# Side-chain replacements in a nanobody against LexA

A methionine, flanked by hydrophobic strand residues, lies in the nanobody's site on the LexA repressor from Betaproteobacteria. Every structure and binding outcome here comes from computation, and none from measurement.

Target sequence: MDKIIPIKPQAPADACSGAESFALMVLGDSMLPEFSEGEIIIIEPEGLATDGAYVLAFHHEEWIFRQLRRADDAWRLCPLNPAYPEIDIADLSAVRGVIIQKAKPGRRRALKTYVA

Starting nanobody: ELQLVESGGGLVQAGGSLTVSCAASGRTSSIFLMGWSRQAPGKERELVAGISSPGLTNYADTVKGRFTISRDNAKNTLYLQMNSLKPEDTAMYYCAALTWDSGGFVDDYWGQGTQVTVSG

Modelled complex:
Amino acid sequence: MDKIIPIKPQAPADACSGAESFALMVLGDSMLPEFSEGEIIIIEPEGLATDGAYVLAFHHEEWIFRQLRRADDAWRLCPLNPAYPEIDIADLSAVRGVIIQKAKPGRRRALKTYVA
Amino acid sequence: ELQLVESGGGLVQAGGSLTVSCAASGRTSSIFLMGWSRQAPGKERELVAGISSPGLTNYADTVKGRFTISRDNAKNTLYLQMNSLKPEDTAMYYCAALTWDSGGFVDDYWGQGTQVTVSG
């Protein structure tokens, strides 16, 4: 059952230094089938980055959007689309936020919640 | 009402550069995300670039490294700098803005577009 959760308007803030959630548009297909191009993801910079969470990471001077996985004694940034490579990371310093919600584009679109 | 007006399109040779602009007016305070899409004749509209309120940007792979999105918050104007243009970049370029409505739902707004034509 999908929830419809109203979200408050967000004030502008610095992305990597602010405490407030912000939005980004999904581009490309690296996170298919769960995240399609044109959907809007809501990112919590101070969200808890756990195994299975969807995360925004800064890697090799690019912002990328991946699923975080625990792999033995390390972490991995995993695309949902297997055509893209997995990325090993030693710690969570590259993780800059957790995707908590998404919306489809359009008018009066409700949010899908990933993290309460 | 929020209004978006694109400008700056035109004819340019392959390998050249062009900047398109999008002026936002009206209820601009609720905008949390802006971006550019394009539509070539006979093709579906595709996303090109986006910029979030804190300034994070992302790009379609087809334009990464060649196009730069930016925003001047004082002027409520969005820009797309297009370098190393190719004939396949020929399209109508549309500005989009996403807002929160009074119920916390997402609404999108689109401009009328500006034509960019790249000749070989």

Numbering is sequential along each chain, following no antibody scheme. Each variant is compared with the parent sequence, the best design so far.

## p.Pro54Tyr/p.Trp100Thr

Q: Does p.Pro54Tyr/p.Trp100Thr hurt predicted binding?

A: Yes, it hurts. In the parent sequence, CDR2's Pro54 rests against target Phe22, and CDR3's Trp100 against target Ile42. The variant cannot be placed reliably, and neither replacement can be blamed alone.

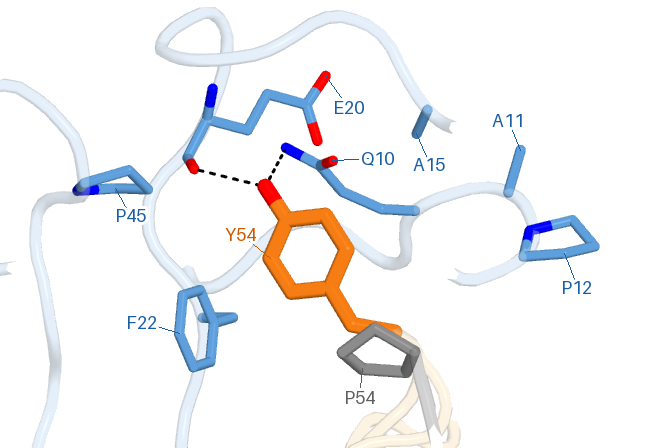
Replacement p.Pro54Tyr, with the old side chain gray, the new one orange, and target residues, including Pro12 and Phe22, blue. Here and below, any dashes link polar atoms that lie close in one sampled model; the text goes by what most predictions agree on, which may be fewer bonds.

## p.Ser53Lys

Q: Would swapping the parent sequence for p.Ser53Lys improve modelled binding?

A: Yes, and this variant becomes the parent sequence. Ser53 in CDR2 only grazes target Phe22, and lysine finds no steady partner, so the contacts leave the gain unexplained.

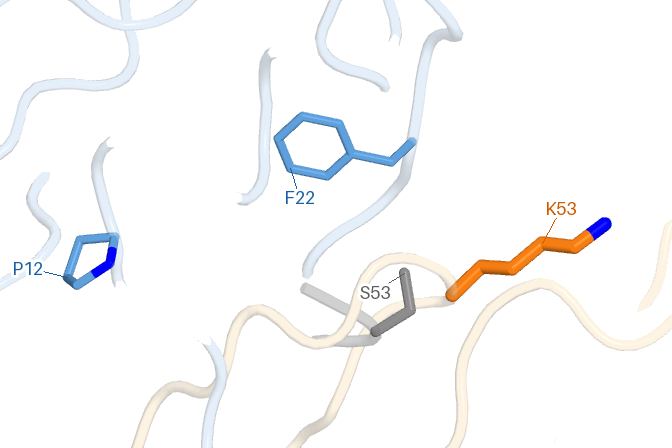
Replacement p.Ser53Lys with target Pro12 and Phe22.

## p.Leu33Trp

Q: True or false: p.Leu33Trp changes computed binding very little.

A: False; it deteriorates. Leu33 in CDR1 nestles among target Ala23, Leu24, Met25 and Ile40. Tryptophan keeps only Met25 and the binder shifts, suggesting that its rigid rings are too bulky here.

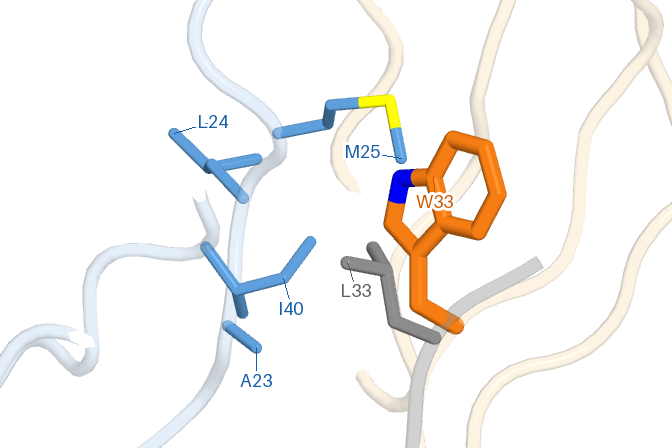
Replacement p.Leu33Trp with target Ala23, Leu24, Met25 and Ile40.

## p.Leu33Val/p.Pro54Asp

Q: Does p.Leu33Val/p.Pro54Asp sacrifice predicted binding strength?

A: Yes, a great deal. No dependable pose emerges. Valine shortens the side chain facing target Met25 and Ile40, while aspartate puts a charge where proline meets target Phe22; either could contribute.

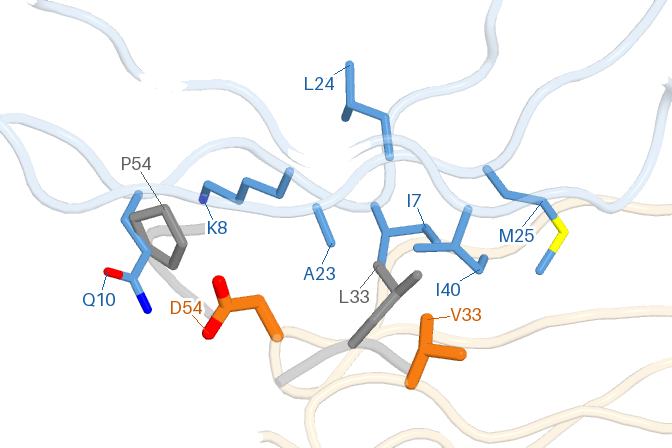
Replacements p.Leu33Val/p.Pro54Asp with target residues including Lys8, Met25 and Ile40.

## p.Gly104Val

Q: Can you tell whether p.Gly104Val improves or worsens modelled binding?

A: It worsens it. Gly104 in CDR3 brushes target Leu111, and valine merely brushes target Arg109 too. The binder shifts, bringing its Leu47 against target Gly38. Perhaps the loop needs glycine's backbone freedom.

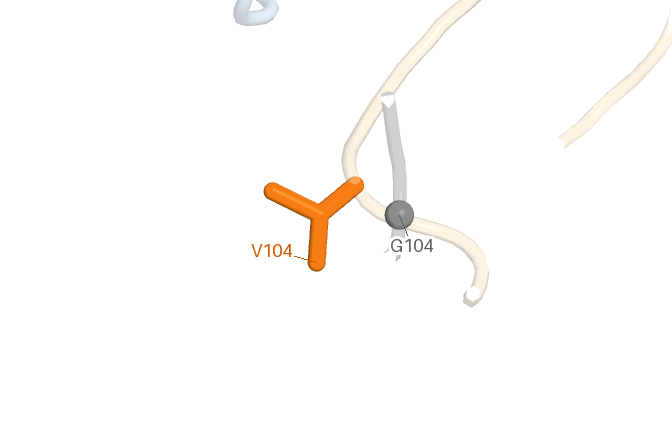
Replacement p.Gly104Val, with no target residue near enough to draw.

## p.Pro54Ser/p.Leu56Lys

Q: Could p.Pro54Ser/p.Leu56Lys boost the expected affinity?

A: No, predicted binding falls sharply. Both original CDR2 residues lean on target Phe22, and Leu56 also meets target Trp63. The variant has no trustworthy pose. Polar side chains probably suit this aromatic patch poorly, though their separate effects are unknown.

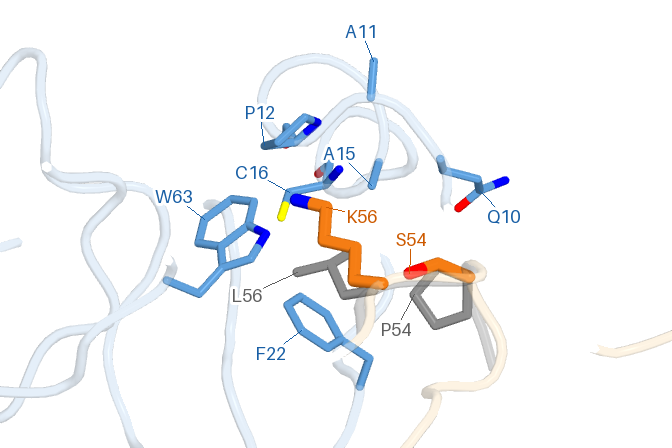
Replacements p.Pro54Ser/p.Leu56Lys laid onto the earlier pose, with target residues including Phe22 and Trp63.

## p.Asn58Phe

Q: Does p.Asn58Phe hurt computed binding?

A: Yes, badly. Asn58 in CDR2 hydrogen-bonds to the backbone of target Met25 and lies against target Leu27. Phenylalanine is larger and cannot make that bond, which may be why no reliable pose appears.

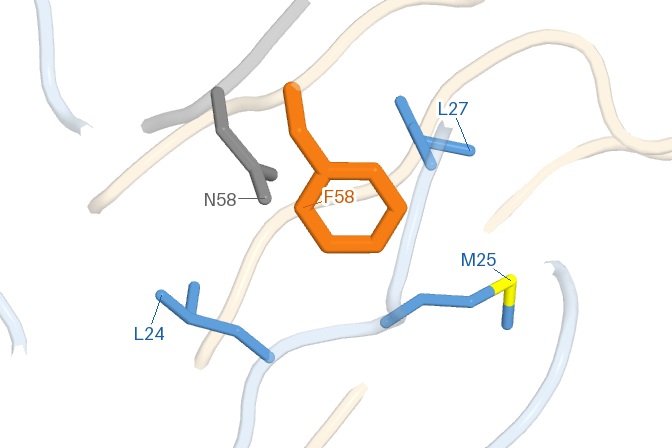
Replacement p.Asn58Phe with target Leu24, Met25 and Leu27.

## p.Ser52Asn

Q: Would adopting p.Ser52Asn improve predicted binding?

A: No, it is a large setback. Ser52 in CDR2 skims target Phe22, Ala23 and Leu24. The variant's placement is uncertain, but there may be room here only for a small side chain.

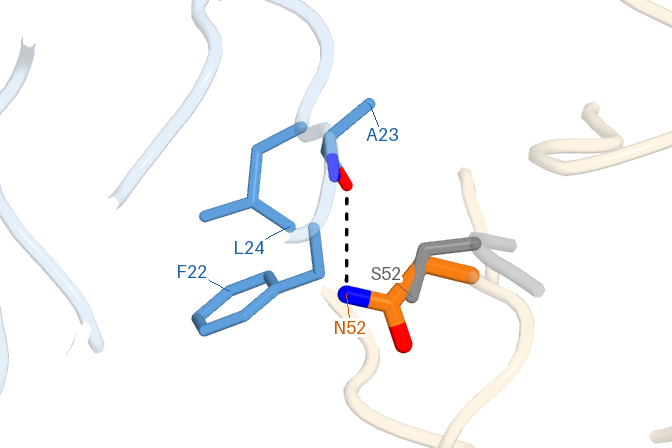
Replacement p.Ser52Asn with target Phe22, Ala23 and Leu24.

## p.Val106Pro

Q: True or false: p.Val106Pro changes modelled binding very little.

A: False; it improves greatly, giving a new parent sequence. Val106 in CDR3 touches target Ala103 and makes backbone hydrogen bonds with target Arg108 and Arg109. In a shifted pose, proline sits against target Ile7, Ala103 and Pro105, and its backbone bonds to target Gly106 instead. Binder Phe105 also gains target Leu111, and binder Asp108 gains target Pro105.

Proline restricts the backbone and has no amide hydrogen to donate, so it plausibly steers the loop from its old pairing into a better-packed arrangement.

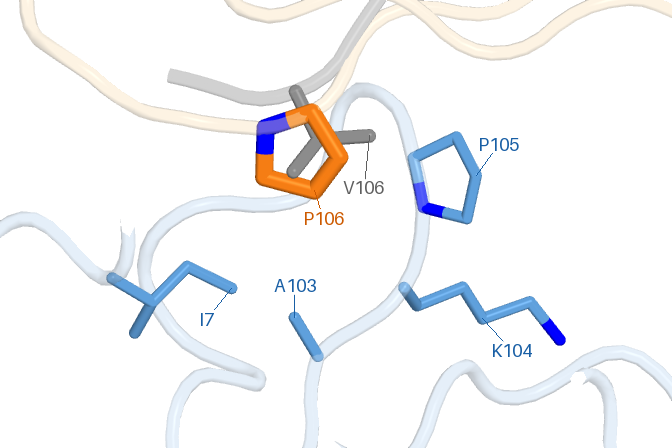
Replacement p.Val106Pro, with the old binder laid onto the new pose beside target Ile7, Ala103, Lys104 and Pro105.

## p.Asn58Gly/p.Asp101Gln

Q: Does p.Asn58Gly/p.Asp101Gln sacrifice computed binding strength?

A: Yes, heavily. Glycine removes the side chain that bonds to target Met25, and glutamine removes the charge behind CDR3's salt bridge to target Arg108. No convincing pose remains, and either loss could be responsible.

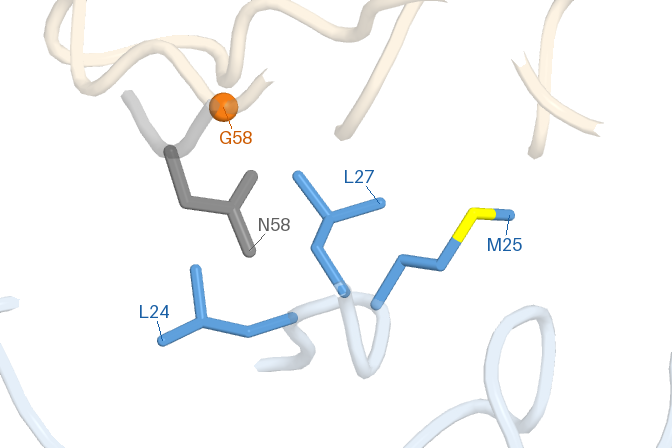
Replacement p.Asn58Gly with target Leu24, Met25 and Leu27.

## p.Trp100Phe

Q: Can you tell whether p.Trp100Phe improves or worsens predicted binding?

A: It worsens it. Both aromatic side chains lie along the target loop at Ile7, Lys8 and Pro9. The partners are unchanged, so tryptophan's advantage may come from its broader surface.

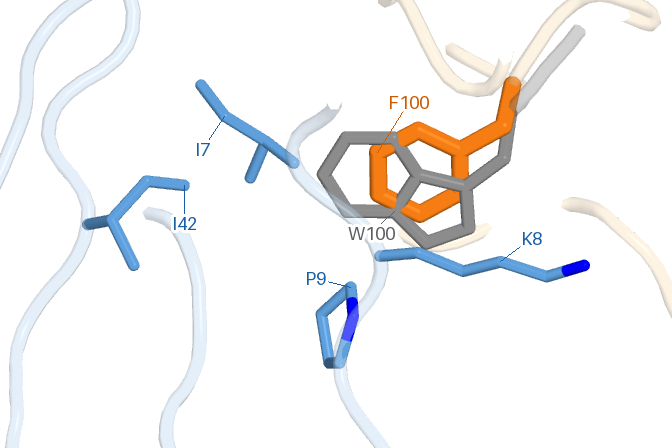
Replacement p.Trp100Phe with target Ile7, Lys8, Pro9 and Ile42.

## p.Thr57Ala/p.Leu98Tyr

Q: Could p.Thr57Ala/p.Leu98Tyr boost the expected affinity?

A: Yes, it likely does, and both replacements enter the parent sequence. CDR2 position 57 only grazes target Trp63, before and after. In CDR3, Tyr98 keeps leucine's contacts with target Ile40 and Pro105 and also reaches target Met25, while binder Phe32 gains target Ile40. The ring's longer reach is a plausible cause, but neither replacement is tested alone.

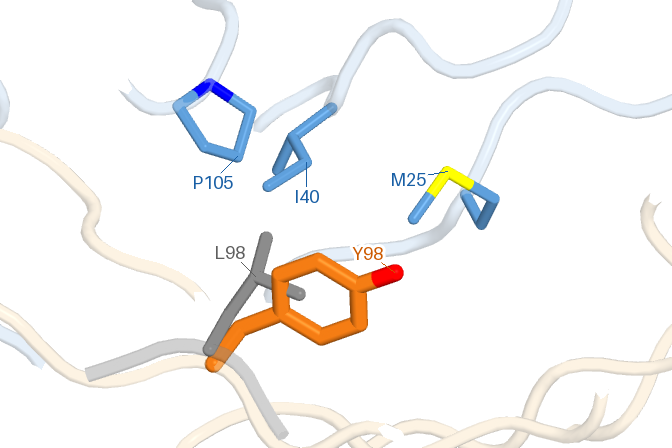
Replacement p.Leu98Tyr with target Met25, Ile40 and Pro105.

## p.Leu33Val

Q: Does p.Leu33Val alone hurt modelled binding?

A: Yes, it hurts. Leucine reaches target Leu24, Met25 and Ile40, whereas valine meets only target Ala23 and Leu24. Some CDR3 contacts also rearrange. With tryptophan apparently too bulky, valine seems too short.

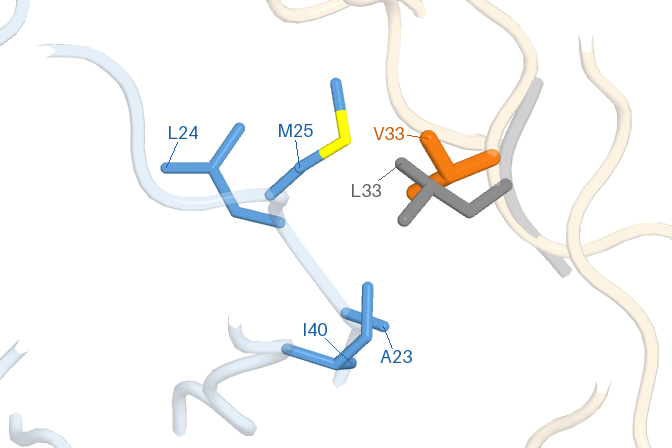
Replacement p.Leu33Val with target Ala23, Leu24, Met25 and Ile40.

## p.Asp108Ser

Q: Would switching to p.Asp108Ser improve computed binding?

A: No, it is a lateral move and is not kept. Serine loosens this CDR3 position's contact with target Pro105, and binder Gly104 loses its backbone bond to target Ile7. Neither contact appears decisive.

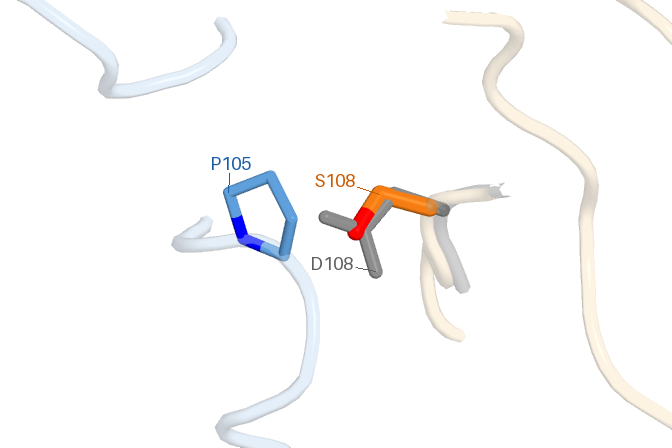
Replacement p.Asp108Ser with target Pro105.

## p.Leu56Ile/p.Phe105Met

Q: True or false: p.Leu56Ile/p.Phe105Met changes predicted binding very little.

A: True, so the parent sequence stays. Ile56 keeps target Phe22 and Trp63 and adds Pro9 and Leu24. Met105 keeps target Leu111 but trades Ile4 and Arg108 for Arg109 and Ala110. The binder shifts, gaining salt bridges to target Arg109 and losing contacts with target Ile7; these changes may cancel.

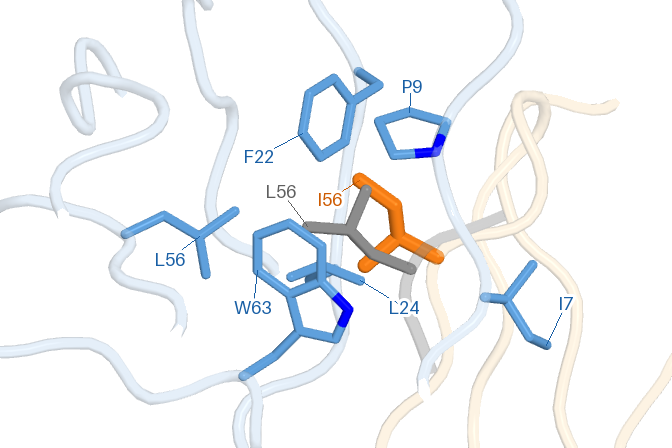
Replacement p.Leu56Ile with target residues including Pro9, Phe22, Leu24 and Trp63.

## p.Leu33Met

Q: Does p.Leu33Met sacrifice modelled binding strength?

A: No, it is preserved, though the parent sequence keeps leucine. Methionine likewise reaches target Leu24, Met25 and Ile40, although binder Tyr98 loses touch with the last. Its flexible chain seems to supply the length valine lacks without tryptophan's bulk.

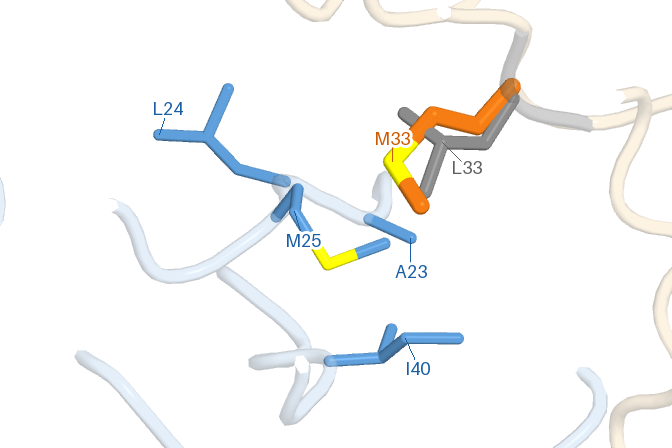
Replacement p.Leu33Met with target Ala23, Leu24, Met25 and Ile40.

## p.Gly103Arg

Q: Could p.Gly103Arg boost the expected affinity?

A: No, it likely stays level, and glycine is retained. Gly103 in CDR3 only brushes target Pro6, and arginine forms no lasting contact, suggesting a peripheral position.

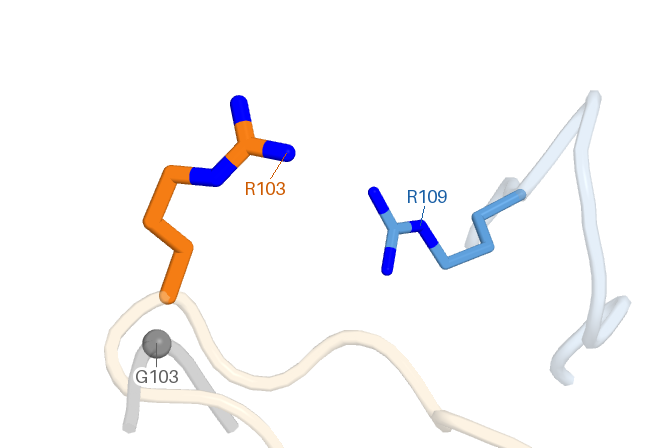
Replacement p.Gly103Arg with target Arg109.

## p.Asn58Leu

Q: Can you tell whether p.Asn58Leu improves or worsens predicted binding?

A: It worsens it. Leucine keeps target Leu24 and Leu27 and adds Trp63, but forfeits the hydrogen bond to target Met25. Elsewhere, backbone hydrogen bonds form, while binder Leu33 loses target Ile40. The phenylalanine and glycine variants also lack asparagine's amide, so its bond probably matters more than extra hydrophobic contact.

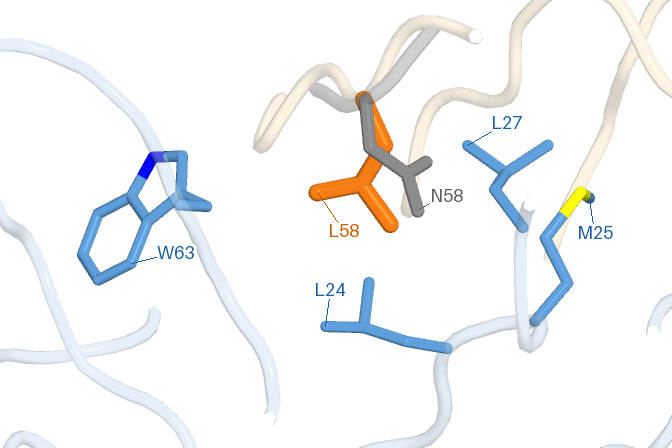
Replacement p.Asn58Leu with target Leu24, Met25, Leu27 and Trp63.

## What LexA wants from a binder

The best design carries p.Ser53Lys/p.Thr57Ala/p.Leu98Tyr/p.Val106Pro. It is predicted to bind far better than the start, through a confidently modelled interface.

Final sequence: ELQLVESGGGLVQAGGSLTVSCAASGRTSSIFLMGWSRQAPGKERELVAGISKPGLANYADTVKGRFTISRDNAKNTLYLQMNSLKPEDTAMYYCAAYTWDSGGFPDDYWGQGTQVTVSG

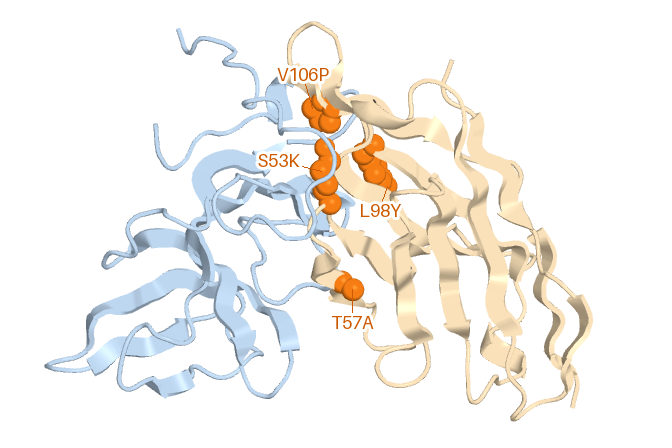
The whole final complex, with the target pale blue, the binder pale orange and side chains that differ from the start as orange spheres.

The predictions favor well-fitted hydrophobic cover for the target's strands. Around target Met25 and Ile40, that means leucine or methionine at binder position 33 and probably tyrosine at 98. Against target Phe22 and Trp63, it means leucine or isoleucine at 56, with proline at 54, although neither position is tested alone. Along the target's loops, they favor tryptophan at 100 and especially proline at 106.

Among polar contacts, they favor keeping binder Asn58 for its bond to the target backbone and, less certainly, Asp101 for its salt bridge. They disfavor enlarging binder Ser52 or Gly104, placing a short or very bulky residue at 33, and probably bringing charge against the aromatic patch.